Mutations of a minibinder against a PIN domain-containing protein

The target was a PIN domain-containing protein with the sequence: MKKVLIDSGPLIALFDSSDRYHQKSIDFIKKNKFPLVTTIASITETLHLLDFSRNAQIDFLEWIGRGSVEIHDIQNKDFHRLKELTEKYRDLPMDFADSCLVYLAEQLDINTIATIDRDFTVYRIKGKKKFEILIS

The starting design was a minibinder of 83 residues: GLEGMSEEELEKYLELRDVLKNQALLYKAYKWFEERGDESEEAEKFMEELQDSSAPEGVALLKKHYPDLYEEYMADEAALEAQ

A model of the two together, with the target as the first chain:
Amino acid sequence: MKKVLIDSGPLIALFDSSDRYHQKSIDFIKKNKFPLVTTIASITETLHLLDFSRNAQIDFLEWIGRGSVEIHDIQNKDFHRLKELTEKYRDLPMDFADSCLVYLAEQLDINTIATIDRDFTVYRIKGKKKFEILIS
Amino acid sequence: GLEGMSEEELEKYLELRDVLKNQALLYKAYKWFEERGDESEEAEKFMEELQDSSAPEGVALLKKHYPDLYEEYMADEAALEAQ
């Protein structure tokens, strides 16, 4: 079945009612019928940026612990490709969480992503395929 | 936090909790069908109904149509609340 990547942006916005994308992120979750996938890098980034509220962090951890988002590992061998991606997009610049999501898209043959980051309009999957961005 | 919330903030928080709970239920149903290789039209229709429901409505749909999945869900929820 089809899977959808999710970035830290919508995750942060879900748990921060003052975020300008709070409602759009809720609306996406309500309408999305496909499993969500991400990497531990995006989970870590989300928790870091929710540090203004311990309760928001705890609510996020509870939701993740219920199995709501599939989390994919990054292994030592994957860093060869992550390095290549970071080099290709050095001037953007591409951060680590973005590189992991592009890599996961390549490994799982996924081209749809829930993100607020317009940089995903620039990234290419296997150097060719464009992302379809589901939150704009 | 709940402490010090305005009425509007509390309403949005409760809506979030319902949406997140329903989405978690949806994913649990997805995994249930995936593990069983069930790609039937019936499973697909159920997933669509589940997506359009509130969390309490979704739990009722599980109980009605997939009682084994419902029992797993209820056991998981009871374990989480006991912590």

The site lay across target helices bearing F15, I26, I29, K30, W63 and R66, together with the loops around P35 and S68. Binder helix 1 supplied most of the contacts, supported by helices 2 and 4. All structures and binding effects here are model predictions, and experiments might show otherwise. Each trial mutated the parent sequence, meaning the best binder so far, and was compared with it.

(1) The L80Q variant looked like neither a better nor a worse predicted binder than the parent sequence. In helix 4, L80 had rested against target R66, whereas glutamine only grazed target G65 and R66. The leucine contact therefore seemed to contribute little, and the parent sequence was kept.

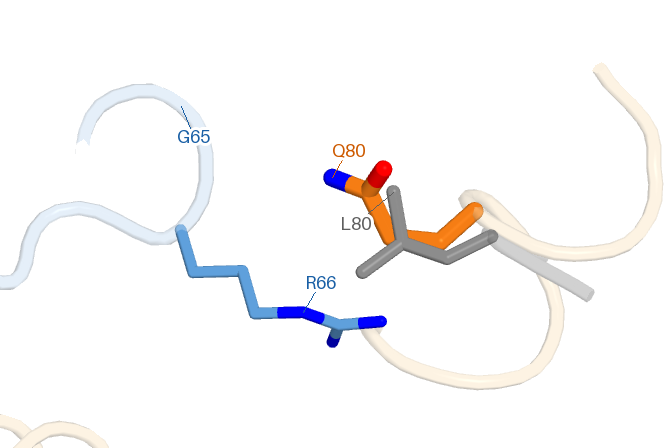
L80Q near target G65 and R66, with the old side chain in gray, the new one in orange and target residues in blue. Dashes in these pictures mark polar contacts in a single prediction; some don't hold up in repeat predictions, and the text doesn't count them.

(2) With V19N, the complex was predicted to be far looser. In helix 1, V19 had packed against target I29 and K30, but the variant could not be placed with confidence. A polar amide may be costly to bury against these aliphatic side chains, although no reliable contacts were available to support this. The mutation was discarded.

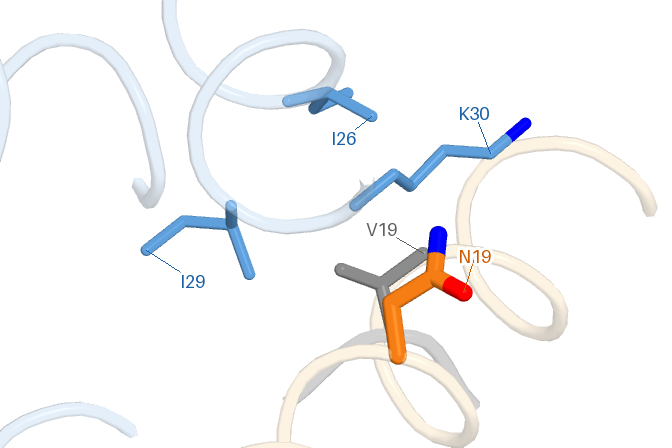
V19N with target I26, I29 and K30.

(3) In the E15S + E77W variant, the modelled interaction was weakened. Serine in helix 1 lost the salt bridge to target K30, while tryptophan in helix 4 replaced the bridge to target R66 with packing against G65 and R66. Binder E34 also met target M1. Either lost charge pair could have been responsible, and neither mutation was kept.

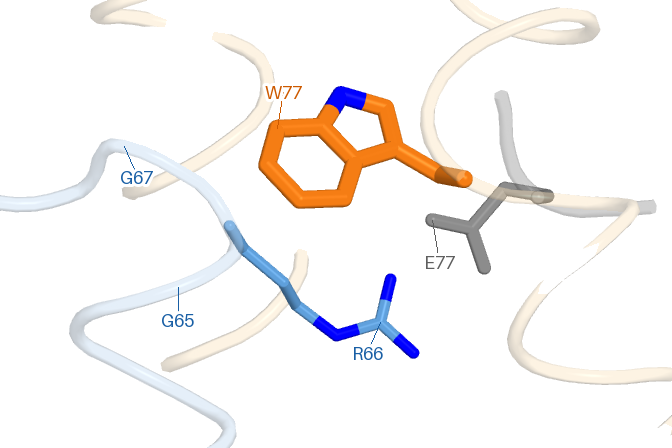
E77W with target G65, R66 and G67.

(4) The L16I variant was predicted to bind about as well as the parent sequence. Leucine in helix 1 had touched target L14 and I26, and its β-branched isomer reached only I26. That remaining hydrophobic contact appeared sufficient, and the parent sequence stood.

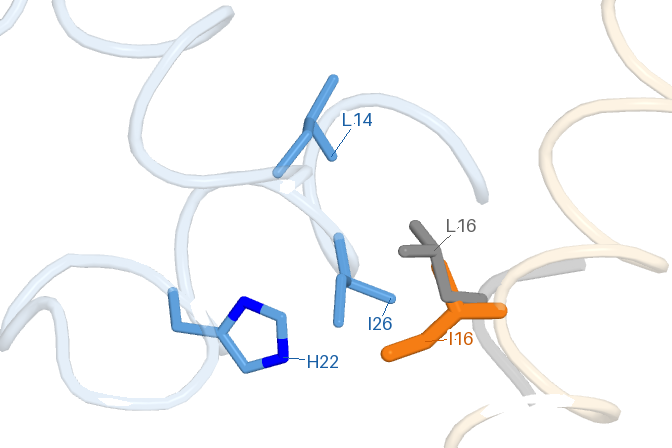
L16I with target L14, H22 and I26.

(5) The binder bearing K21M was expected to form a tighter complex. K21 in helix 1 had no stable partner on the target, whereas methionine lay against target R66. An uncharged chain probably suited the arginine better than another positive charge. Binder R17 lost its salt bridge to target D59 and came near the like-charged R66. K21M entered the parent sequence.

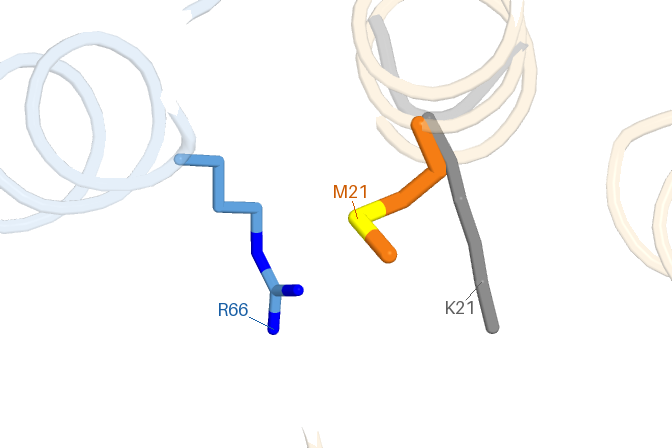
K21M with target R66.

(6) In the Q23D + E77Q variant, the computed interaction was weakened. In helix 1, D23 still hydrogen-bonded to target W63 and S68, but lacked the glutamine's bond to the S68 backbone and put a charge beside hydrophobic I29. Binder Q77 reduced the salt bridge with target R66 to a hydrogen bond, and binder L20 lost its backbone hydrogen bond to target W63. The two effects could not be separated, and the pair was dropped.

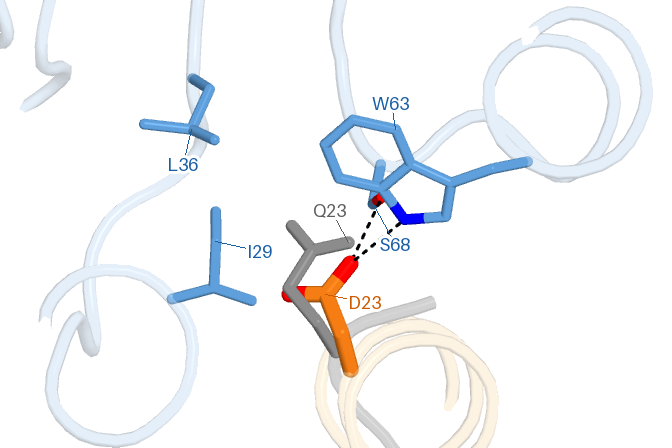
Q23D with target I29, L36, W63 and S68.

(7) The Y27M variant looked like a better binder in the predictions. Tyrosine in helix 1 had contacted target P35 and G67 and hydrogen-bonded to E70. Methionine gave up that bond but extended the packing to target S68 and V69, perhaps because its flexible chain followed the loop more closely. Although binder Q23 lost its hydrogen bond to target W63, Y27M was carried forward.

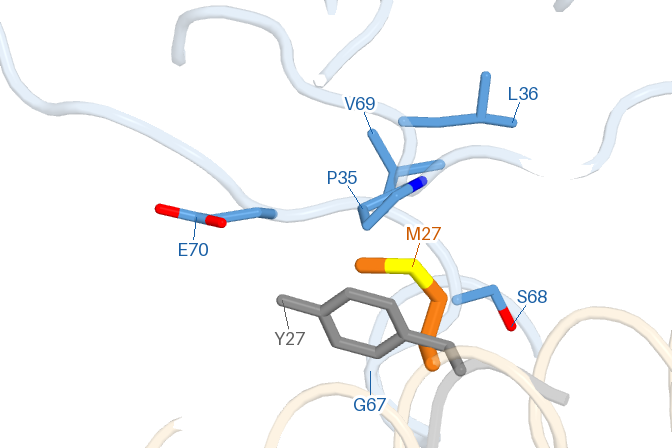
Y27M with target P35, L36 and G67 to E70.

(8) With L16M + Q51S, the predicted complex was about as tight as before. Methionine kept the leucine's contact with target I26. In helix 2, serine still touched target K33 but lost the glutamine's hydrogen bond to the K30 backbone. New contacts from binder L20 and L26 to target L14 and K33, respectively, may have compensated. The parent sequence was unchanged.

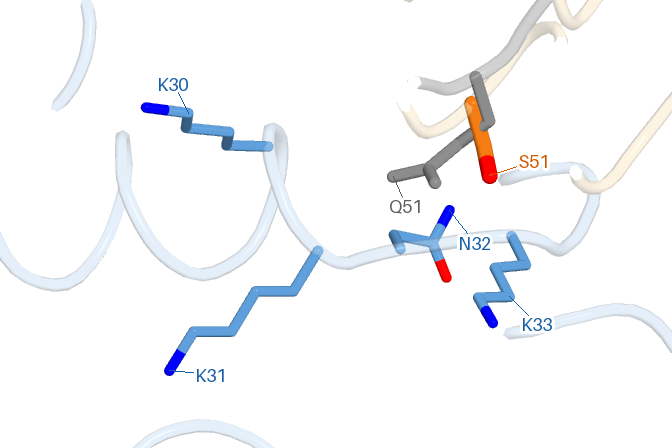
Q51S with target K30, K31, N32 and K33.

(9) In the E34M variant, the modelled strength of the interaction was preserved. This helix 1 position exchanged a salt bridge to target K3 for nonpolar contact with target M1. The two seemed of similar value, and E34 was retained.

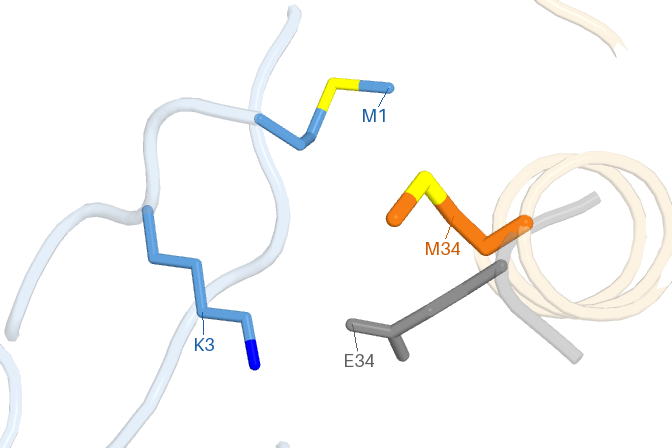
E34M with target M1 and K3.

(10) The variant with E77W alone was predicted to be a worse binder. Tryptophan lay against target R66 but could not pair with its charge as glutamate had. This suggested that the salt bridge mattered, and that its loss could have contributed in trial 3. E77 stayed.

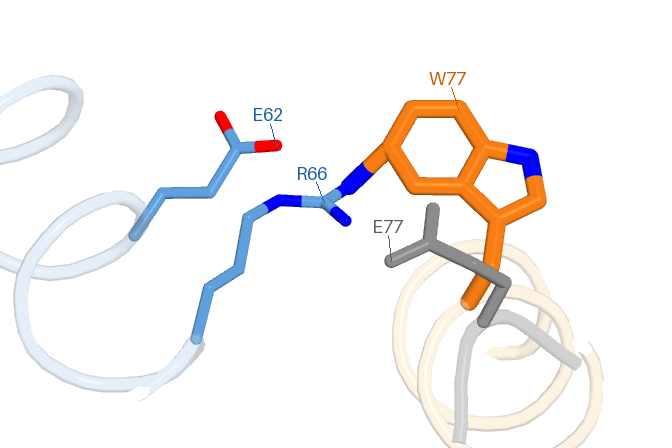
E77W with target E62 and R66.

(11) The complex formed with E34Y was computed to be neither tighter nor looser. Like methionine, tyrosine traded the salt bridge to target K3 for contact with target M1. Binder Q23 gained hydrogen bonds to target W63 and S68 without evident benefit. Position 34 appeared tolerant, and the mutation was not adopted.

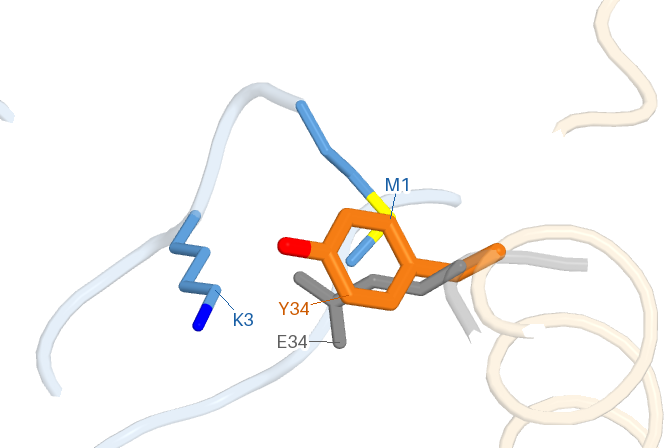
E34Y with target M1 and K3.

(12) In the V19Y + M27I variant, the predicted interaction was greatly weakened. Y19 kept target I29 and K30 but lost I26, while I27 kept target P35, S68 and V69 but lost G67. Binder R17, L20 and Q23 also lost interactions with target E62 or W63. The bulky ring or the branched isoleucine may have displaced helix 1, and both were discarded.

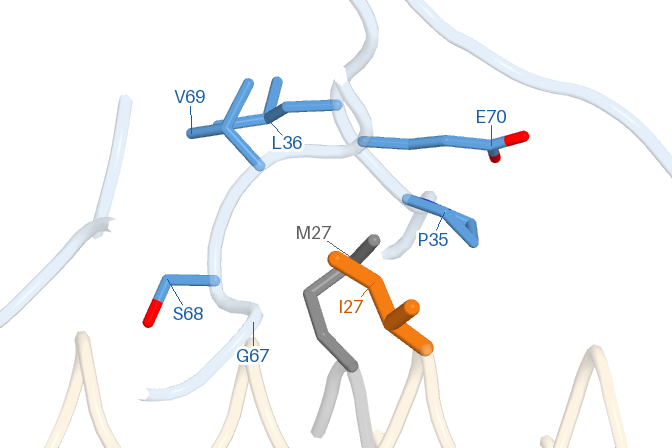
M27I with target P35, L36 and G67 to E70.

(13) The M27R + Q51Y variant looked like a far worse binder by prediction. M27 had lain along target P35 and G67 to V69, and Q51 had contacted target K30 and K33. No reliable arrangement emerged for the variant, so contacts could not show whether added charge or bulk was responsible. The parent sequence stood.

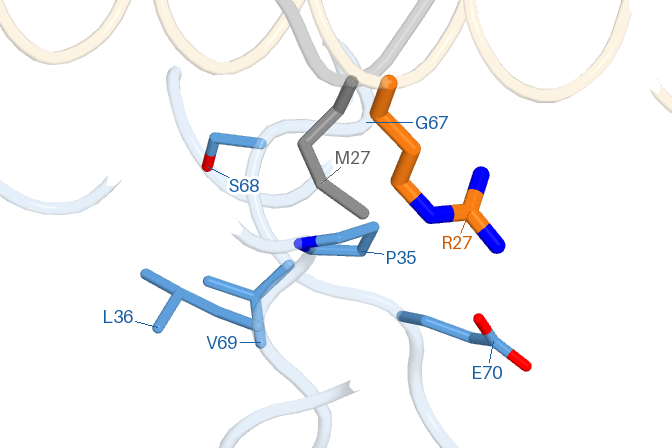
M27R with target P35, L36 and G67 to E70.

(14) With R17K, the complex was expected to be about equally tight. Arginine in helix 1 had paired with target E62 while lying near the positive R66, whereas lysine formed salt bridges to both target D59 and E62. The apparently better charge pairing brought no gain, which the contacts did not explain. R17 was kept.

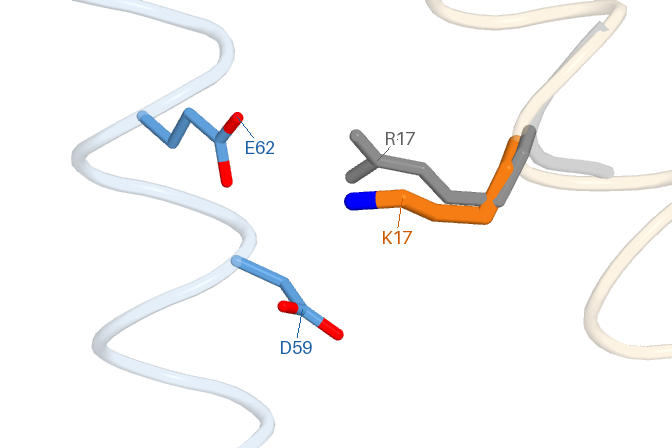
R17K with target D59 and E62.

(15) In the L20Y variant, the computed interaction was greatly weakened. Tyrosine retained the leucine's packing against target F15 and W63 and its backbone hydrogen bond to W63. However, binder V19 lost target I26, and binder Q23 lost its bond to the target S68 backbone. The larger, more polar ring may have unsettled these helix 1 neighbours. L20 was retained.

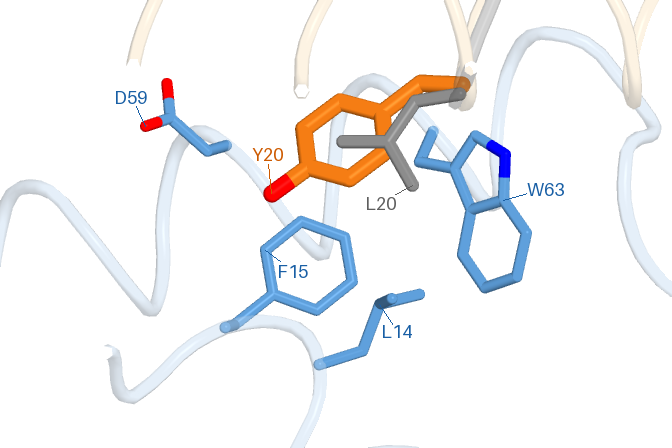
L20Y with target L14, F15, D59 and W63.

(16) The K31R + Q51H variant looked like a better predicted binder. Histidine kept the glutamine's contacts with target K30 and K33 and added a hydrogen bond to the N32 backbone. Binder position 31, in helix 1, made no lasting contact as either residue. Binder E15 gained a salt bridge to target K30, while binder R17 lost its bridge to target E62. The added backbone bond may have helped, but neither mutation was tested alone. Both were carried forward.

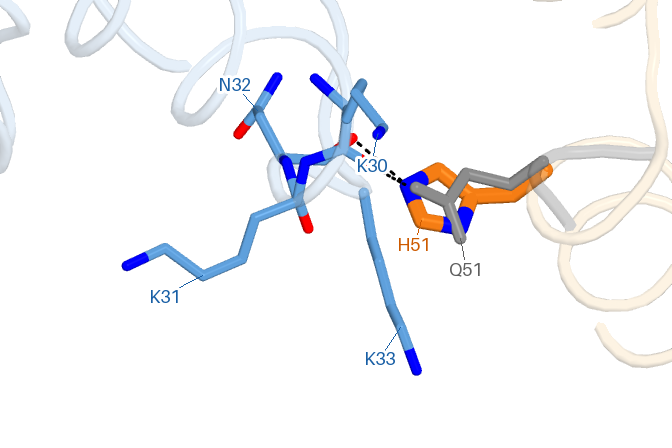
Q51H with target K30, K31, N32 and K33.

(17) The binder bearing L26W was predicted to form a tighter complex. Leucine in helix 1 had made no consistent contact, whereas tryptophan reached target K33, F34 and P35. Its broad ring probably covered loop surface that leucine left exposed. Binder E15 also came near the like-charged target D27. L26W was adopted.

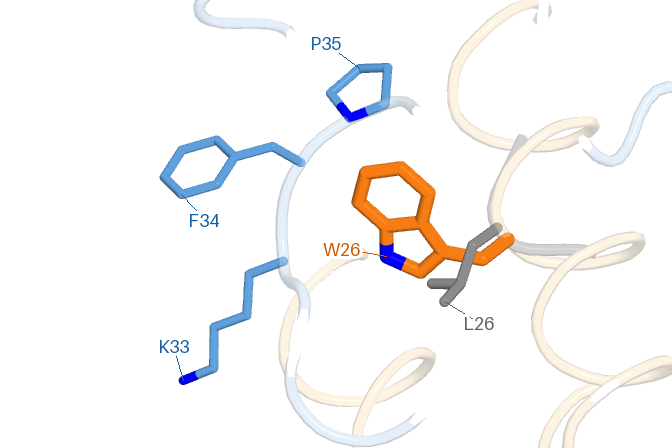
L26W with target K33, F34 and P35.

The best design overall carried K21M + L26W + Y27M + K31R + Q51H and was predicted to bind far better than the starting design. In its confidently modelled interface, binder R31 also touched target G67 and hydrogen-bonded to its backbone.

Its sequence was: GLEGMSEEELEKYLELRDVLMNQALWMKAYRWFEERGDESEEAEKFMEELHDSSAPEGVALLKKHYPDLYEEYMADEAALEAQ

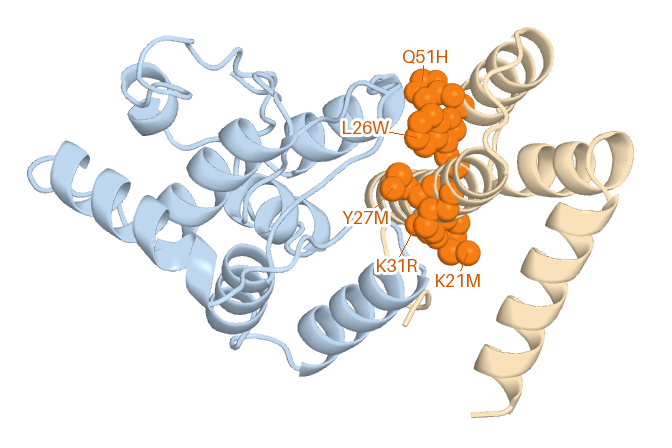
The final complex, with the target in pale blue, the binder in pale orange and side chains that differ from the start as orange spheres.

Taken together, the predictions favoured a helix with compact hydrophobic side chains at its centre: V19 against target I26, I29 and K30, and L20 against target F15 and W63. Around these they favoured methionine at 21 beside target R66, tryptophan at 26 over target K33 to P35, and methionine at 27 against target P35 and S68. Binder Q23, R31 and H51 supplied hydrogen bonds to the target backbone, and an acidic residue was preferred at 77 to pair with target R66. Binder positions 16, 17, 34 and 80 tolerated the mutations tried. The predictions argued against asparagine at 19, tyrosine at 20 and tryptophan at 77, while Q23D + E77Q, V19Y + M27I and M27R + Q51Y were disfavoured as pairs whose separate effects remained unknown.